# Side-chain replacements in a nanobody against a TetR family regulator

The target, a TetR family transcriptional regulator: MPRRIDTEERTEQIASAALRVLERVGLAGLSVRGVAAEAGIAAASLRRAFPTQHALRVYCLELIEERVTARISALDLTGRALVDELLAQLLPLDAERRTELLAQVQLGILSVTDAALRPAAIDLSAAVDRACRSAIEILVHTGELSEDRDPEYEARRLRALLDGVAMHGLWGGNPQGATPAPDILSRHLDELARPEA

The starting nanobody: QVQLVESGGGLVQAGGSLRLSCAASGYISSVNALGWFRQAPGKEREGVAAMLILANLTLYADSVKGRFTISRDKGKNTVYLQMDSLKPEDTATYYCAAGDYLTLEDDYYQWGQGTQVTVSS

Backbone model:
């Protein structure tokens, strides 16, 4: 029988290298040659798994989603504190989160003229929507969303506000470790506990 | 398109334990909540336990609180139901379900085939 190839070890090696390159040069700077060099493998070998630079970019976006999900899932918090920190994971409050947001913005721009990127852009947007729905669900179950508010609408509104705050932080913000959620989000979440005006 | 496959059901004595598993495959990132439901002969299907995929928020039916624990293994995309101190009234077919909202109501859009749990007295 032919010898089995250890694809799990090789996949982890490529994933680690891709994330390091992504953190250094962003989505726009990501290339098969650059990742292969970082991983210590021949570019020809990487090209068999990722025939195009596009395929590598999509793969890296999936890794970002996995990283963000892992950070949120690891939070040992409840109630409003959990909501605050969950949303903070999606803001450019340190170098890692700034890199992730920049990659998301670059994907959005590239997907306008590259139809092959559209599915990845939709999937990443759906993941951010899910995070906002989770935040609202937590508030519902802790009694911190007023009963006259529509959870589905409030999740969509929270997403729009989060996007705006994130963009403001990206363009004019400075990465600050341990910075709490911006005042706009905090006040918005406080208001959700009160009836609509 | 998420596919759900349950396992771990069987026959156990009252007071015993079982651990059900639900393996999720396909596009899991489209799912916000996973839940366990059960249906005994002649009864309506009822929610047993549920959890958010993204955060550690869980719900339990009053009849199982303190005895059952829902958990997730993110590395294997597997959700578990640890069932302790089992009673004959826990006898049912157990289903795993995926949906958008954290609820014990039957408001889920993807279902597994079910696994039988029988608790003898």
């Amino acid at each position: 029988m032919p010898r089995r190839i250890d694809t799990e070890e090789r996949t982890e090696q490529i994933a680690s290298a891709a994330l390091r390159v992504l953190e250094r040069v962003g989505l726009a700077g990501l290339s098969v040659r650059g990742v292969a060099a970082e991983a210590g493998i021949a570019a020809a070998s990487l090209r068999r798994a990722f025939p195009t630079q596009h395929a590598l970019r999509v793969y890296c976006l999936e890794l970002i989603e996995e990283r963000v999900t892992a950070r949120i899932s690891a939070l040992d918090l409840t109630g409003r504190a959990l909501v605050d920190e969950l949303l903070a994971q999606l803001l450019p409050l340190d170098a890692e989160r700034r890199t992730e947001l920049l990659a998301q913005v670059q994907l959005g721009i590239l997907s306008v003229t590259d139809a092959a990127l559209r599915p990845a852009a939709i999937d990443l947007s759906a993941a951010v929507d899910r995070a906002c729905r989770s935040a609202i669900e937590i508030l519902v179950h802790t009694g911190e969303l007023s009963e006259d508010r529509d959870p589905e609408y409030e999740a969509r509104r929270l997403r729009a506000l989060l996007d705006g705050v994130a963009m403001h932080g990206l363009w004019g913000g400075n990465p600050q470790g341990a910075t709490p959620a911006p005042d706009i989000l905090s006040r918005h979440l406080d208001e959700l506990a009160r009836p609509e005006a | 398109q998420v596919q759900l496959v349950e396992s771990g059901g069987g026959l156990v004595q009252a007071g015993g334990s079982l651990r059900l598993s639900c393996a999720a495959s396909g596009y899991i990132s489209s799912v916000n909540a996973l839940g366990w439901f059960r249906q005994a002969p002649g009864k309506e299907r009822e929610g047993v336990a549920a959890m958010l995929i993204l955060a550690n928020l869980t719900l339990y039916a009053d009849s199982v609180k303190g005895r059952f624990t829902i958990s997730r293994d993110k590395g294997k995309n597997t959700v578990y139901l640890q069932m302790d101190s089992l009673k004959p009234e826990d006898t049912a077919t157990y289903y795993c379900a995926a949906g958008d909202y954290l609820t014990l109501e039957d408001d889920y859009y993807q279902w597994g085939q079910g696994t039988q749990v029988t608790v003898s007295s």

The site is mostly helical, drawing on target residues from Glu65 to Leu86 and from Arg130 to Glu152, and it mixes nonpolar, polar and charged side chains. Numbering runs sequentially along each chain, without an antibody scheme.

Every structure, and every verdict on binding, is computed rather than measured. Each variant is compared with the baseline, the best design so far. At first that is the starting nanobody, which has no reliable placement on the target.

## Variant 1: L54Y

Q: Is predicted binding increased, decreased or unchanged by L54Y?

A: Decreased. The replacement trades a branched aliphatic side chain in CDR2 for a larger phenolic ring. Neither design docks convincingly, so contacts cannot explain the loss.

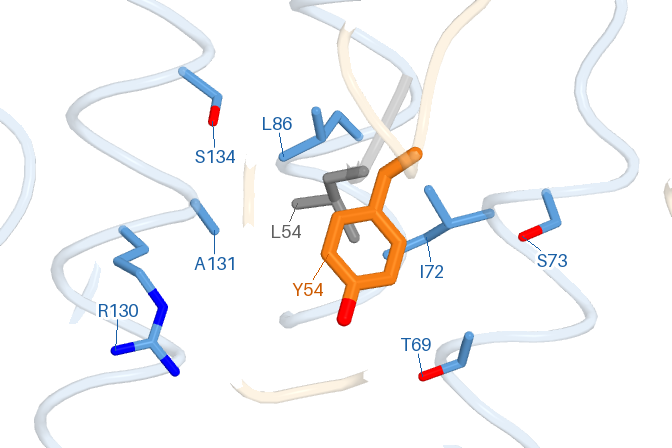
L54Y, with the old side chain gray, the new one orange and target residues, including Thr69, Ile72 and Ala131, blue. Throughout, dashed lines are the polar contacts of just the one model drawn; a bond that most other predictions lack is treated as absent in the text.

## Variant 2: L59T

Q: Would you expect L59T to help the binder engage the target?

A: No, it is predicted to hinder engagement. Threonine makes this CDR2 position smaller and more polar, and the placement remains uncertain. Leu59 stays.

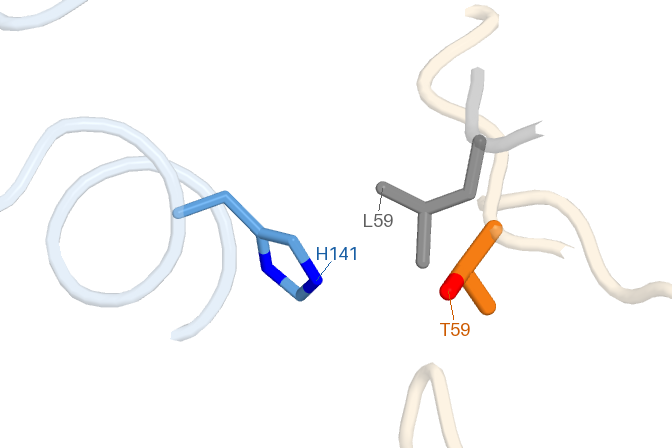
L59T beside target His141.

## Variant 3: L52I

Q: How does L52I compare with the baseline in affinity?

A: Its predicted affinity falls short. This CDR2 replacement keeps size and nonpolar character but moves the branch nearer the backbone. Without a dependable complex, the cause is unclear.

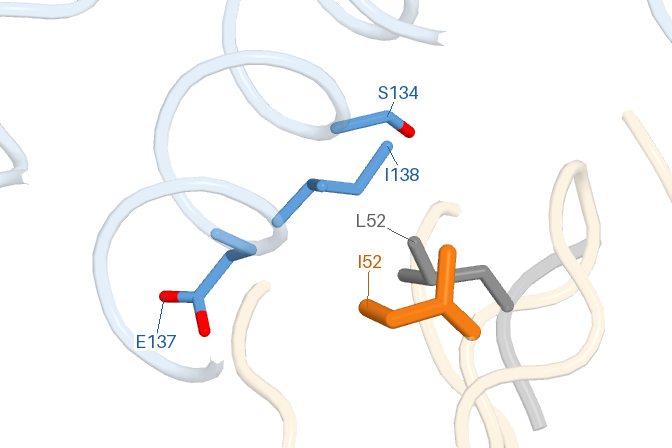
L52I with target Ser134, Glu137 and Ile138.

## Variant 4: N32Q

Q: Does N32Q weaken or strengthen the association?

A: It weakens the modelled association. Glutamine keeps the amide in CDR1 and extends it by one carbon, and the binder still finds no clear orientation.

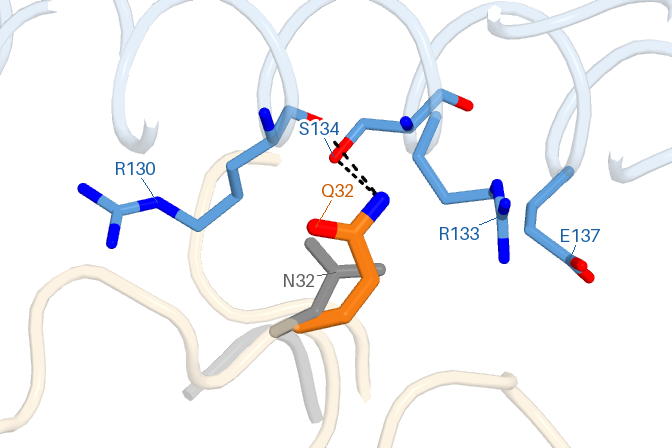
N32Q with target Arg130, Arg133, Ser134 and Glu137.

## Variant 5: L102G

Q: Classify binding after L102G: increased, decreased or unchanged?

A: Decreased, by prediction. Glycine removes a nonpolar side chain from CDR3 and loosens the backbone. Either could matter, but there are no trustworthy contacts to consult.

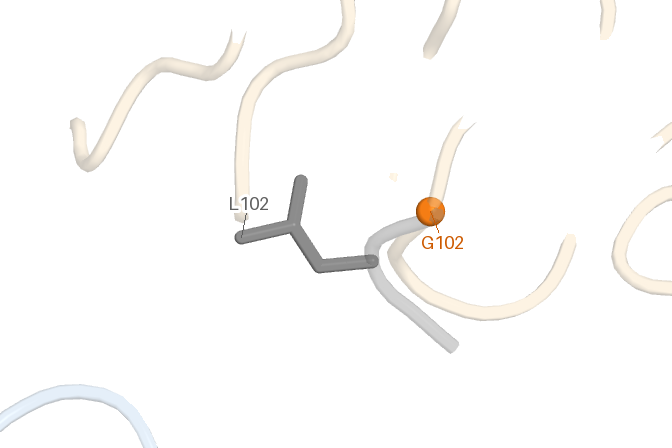
L102G, with the old binder laid onto the new pose and no target residue near enough to draw.

## Variant 6: L54Q

Q: Should L54Q help the binder engage?

A: No, engagement is expected to suffer. A polar amide takes the place of leucine in CDR2, and docking stays unresolved. The starting sequence remains the baseline.

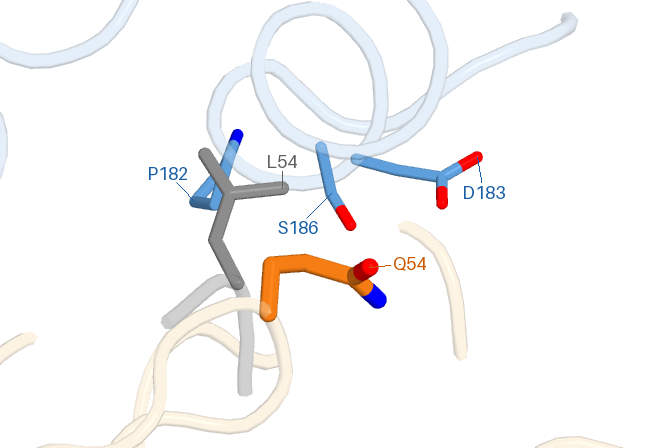
L54Q, with the old binder laid onto the new pose, near target Pro182, Asp183 and Ser186.

## Variant 7: A55G

Q: Where does A55G stand against the baseline in affinity?

A: It is predicted to fall short. Losing the methyl group may make CDR2 more flexible, though neither model is firm enough to show a cause.

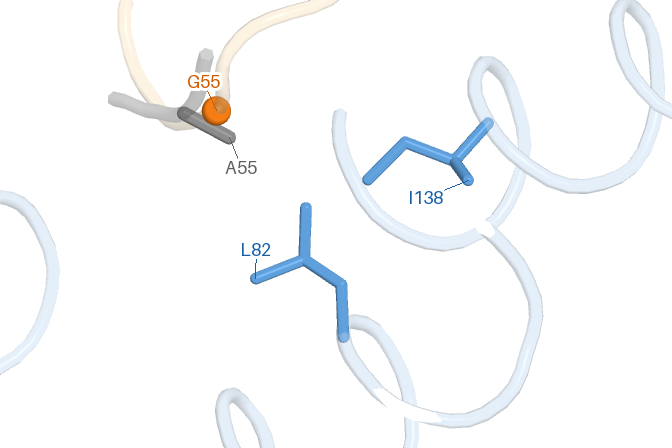
A55G with target Leu82 and Ile138.

## Variant 8: N32F

Q: Is the association weaker or stronger with N32F?

A: Far stronger, as computed. The binder now takes a well-defined position, with Phe32 of CDR1 resting against target Arg133, Ser134 and Glu137.

Why might a nonpolar ring suit such polar neighbours? Arginine and glutamate carry their charges on hydrocarbon stems, and a ring can plausibly cover those stems better than the amide of asparagine or glutamine. N32F is carried forward into the baseline.

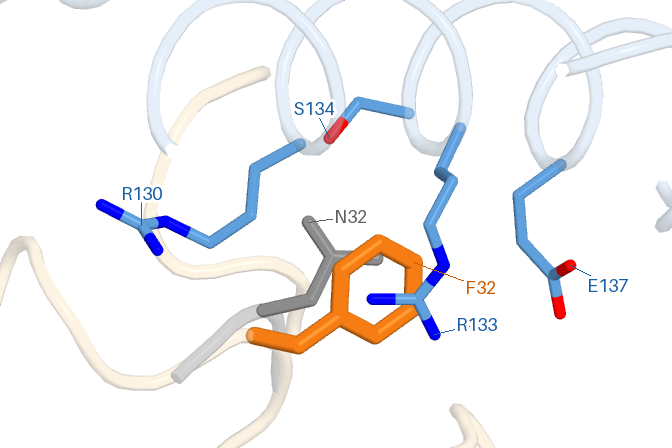
N32F with target Arg130, Arg133, Ser134 and Glu137.

## Variant 9: L54Q

Q: With Phe32 in place, does L54Q leave binding increased, decreased or unchanged?

A: Greatly decreased, in the prediction. In the baseline, binder Leu54 nestles against target Thr69, Ile72 and Ala131, with a backbone hydrogen bond to Ser73. With glutamine, the defined placement disappears. A likely reason is that this largely nonpolar patch cannot repay an amide for giving up water.

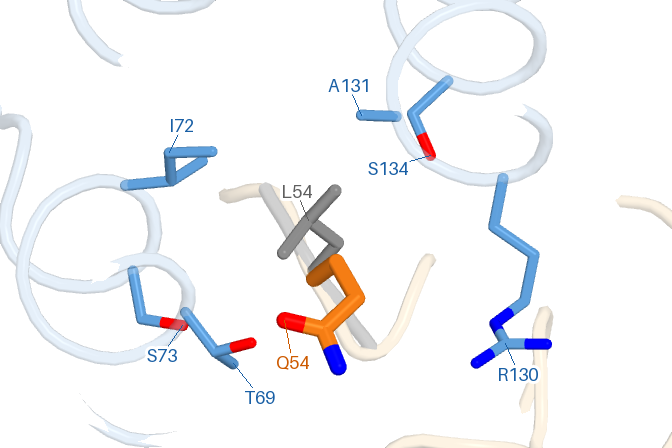
L54Q laid onto the earlier design's pose, near target Thr69, Ile72, Ser73 and Ala131.

## Variant 10: F32Y

Q: Would you expect F32Y to aid engagement?

A: No, it hinders modelled engagement. Tyr32 lies against target Arg130 and Arg133, giving up phenylalanine's contacts with Ser134 and Glu137.

The changes spread. Binder Ser29 now touches target Thr69, and binder Arg72 hydrogen-bonds to target Ser73. Meanwhile, binder Ser29 and Leu54 lose their backbone hydrogen bonds to target Arg130 and Ser73, respectively, and binder Leu102 leaves target Glu137. Accommodating the added hydroxyl seems to shift the interface, and Phe32 stays.

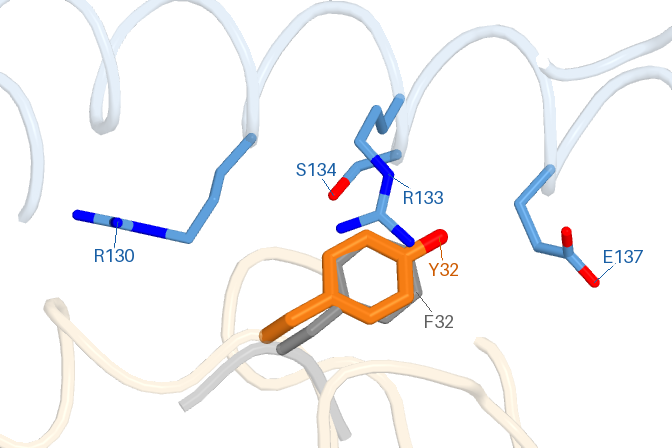
F32Y with target Arg130, Arg133, Ser134 and Glu137.

## Variant 11: L57N

Q: How does the affinity of L57N compare with the baseline's?

A: It is computed to fall far short. Leu57 in CDR2 leans on target Glu137, Ile138 and His141, whereas the asparagine variant cannot be placed reliably. The two side chains are broadly alike in shape, which points to polarity as the problem.

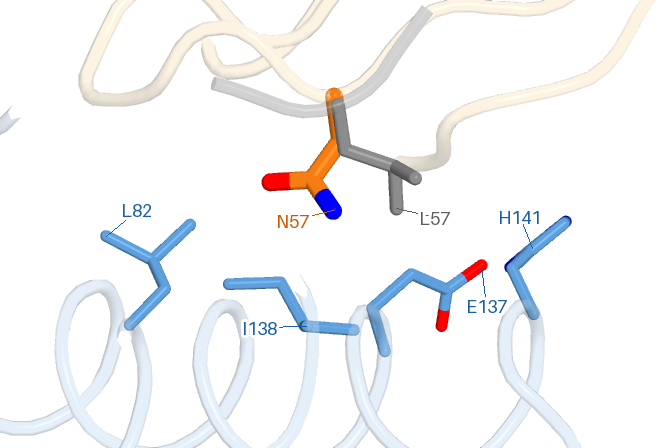
L57N laid onto the earlier design's pose, near target Leu82, Glu137, Ile138 and His141.

## Variant 12: L57F

Q: Does L57F weaken or strengthen the association?

A: It greatly strengthens the predicted association. Phe57 keeps contact with target Ile138 and His141, leaves Glu137, and reaches Leu82 and Thr142. The larger ring probably fills this surface more fully while staying nonpolar.

Nearby, binder Leu52 moves from target Glu137 to Ile138, and binder Leu102 gains backbone hydrogen bonds to target Glu137 and His141. The bond between binder Leu54 and target Ser73 is lost, so it appears dispensable. L57F joins N32F in the baseline.

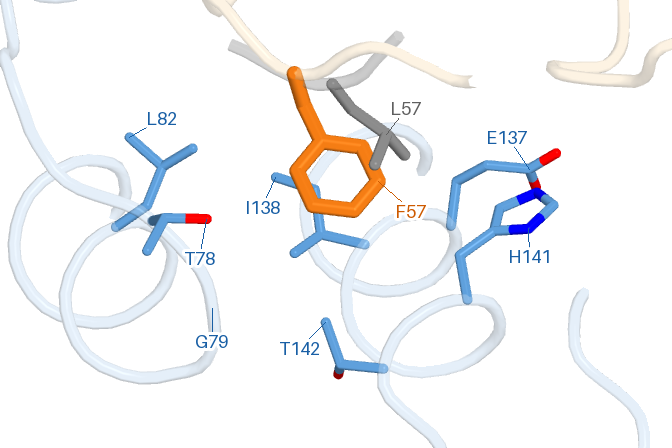
L57F with target residues including Leu82, Ile138, His141 and Thr142.

## Variant 13: Y101K

Q: Classify binding after Y101K: increased, decreased or unchanged?

A: About unchanged, as modelled. Tyr101 in CDR3 hydrogen-bonds to target Glu152, while lysine only grazes Glu137. The hydrogen bond apparently contributes little, and a positive charge near glutamates brings no automatic reward. The baseline keeps Tyr101.

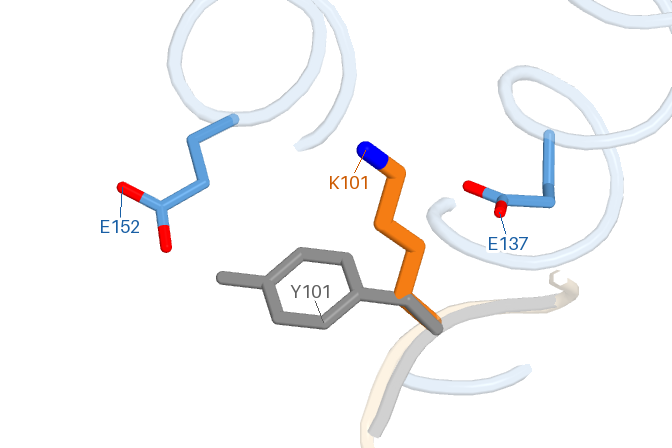
Y101K with target Glu137 and Glu152.

## Variant 14: L52I

Q: With Phe32 and Phe57 present, would you expect L52I to help?

A: No, predicted engagement seems essentially unaffected. Leucine contacts target Ser134 and Ile138, and isoleucine contacts Ser134 and Glu137. The same replacement set the starting design back, so its effect depends on the surrounding sequence. Leu52 is retained.

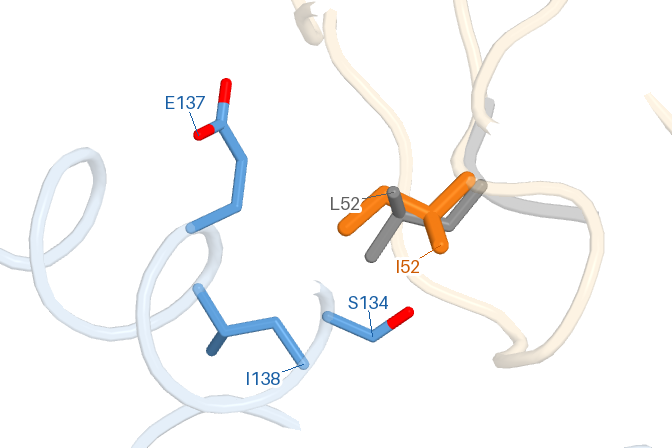
L52I beside target Ser134, Glu137 and Ile138.

## Variant 15: L54A

Q: How does L54A measure up to the baseline in affinity?

A: Its expected affinity falls far below. Where leucine fits against target Thr69, Ile72 and Ala131, alanine merely brushes Ile72, Leu86 and Ser134. Being nonpolar is apparently not enough here, since the side chain must also reach the surface.

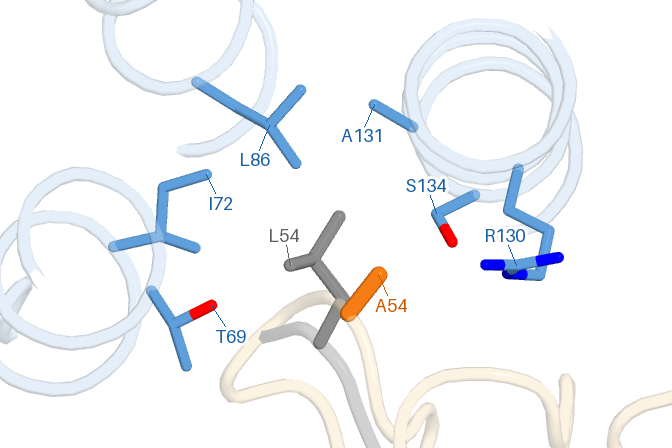
L54A with target residues including Thr69, Ile72, Leu86 and Ala131.

## Variant 16: L54R

Q: Is the association weakened or strengthened by L54R?

A: Greatly weakened, by prediction. Leucine's fit against target Thr69, Ile72 and Ala131 gives way to an uncertain complex. Arginine has ample reach, but its charge is probably costly to bury, and target Arg130 nearby may repel it. Leu54 stays.

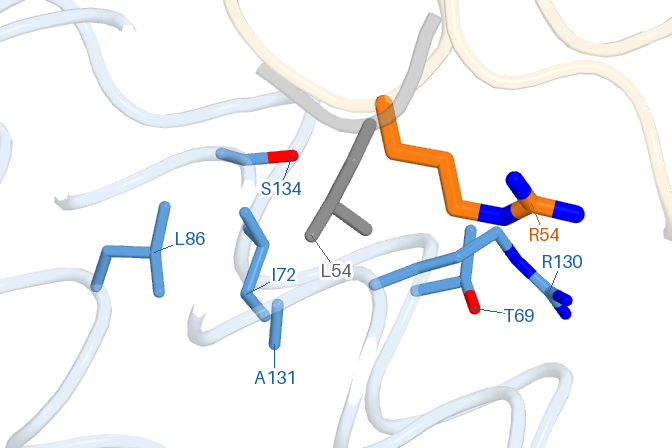
L54R laid onto the earlier design's pose, near target Thr69, Ile72, Arg130 and Ala131.

## The design with N32F and L57F

The best design overall carries N32F and L57F. Its interface is modelled with confidence, and it is predicted to bind far better than the starting nanobody.

Its sequence: QVQLVESGGGLVQAGGSLRLSCAASGYISSVFALGWFRQAPGKEREGVAAMLILANFTLYADSVKGRFTISRDKGKNTVYLQMDSLKPEDTATYYCAAGDYLTLEDDYYQWGQGTQVTVSS

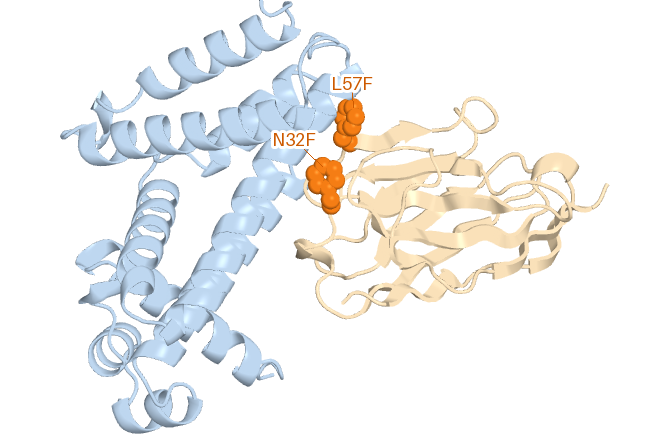
The whole final complex, with the target pale blue, the binder pale orange and the side chains changed by N32F and L57F as orange spheres.

What does this target want from a binder? The predictions favor three nonpolar anchors: Phe32 against target Arg133, Ser134 and Glu137; Leu54 against target Thr69, Ile72 and Ala131; and Phe57 against target Leu82, Ile138, His141 and Thr142.

Around them, binder Leu52, Ala55, Leu59 and Leu102 add packing, while Ser29, Asp100 and Leu102 take part in backbone hydrogen bonds. Trimming position 55, 59 or 102 is unfavorable in the starting design, the only setting where it is tested. With the anchors in place, isoleucine at 52 and lysine at 101 are each tolerated without gain.

Above all, the predictions argue against amides at the anchors, an added hydroxyl on the ring at 32, and a tiny or positively charged side chain at 54. Rings do not help everywhere, as tyrosine at 54 in the starting design suggests. What they favor is a nonpolar side chain sized to each patch.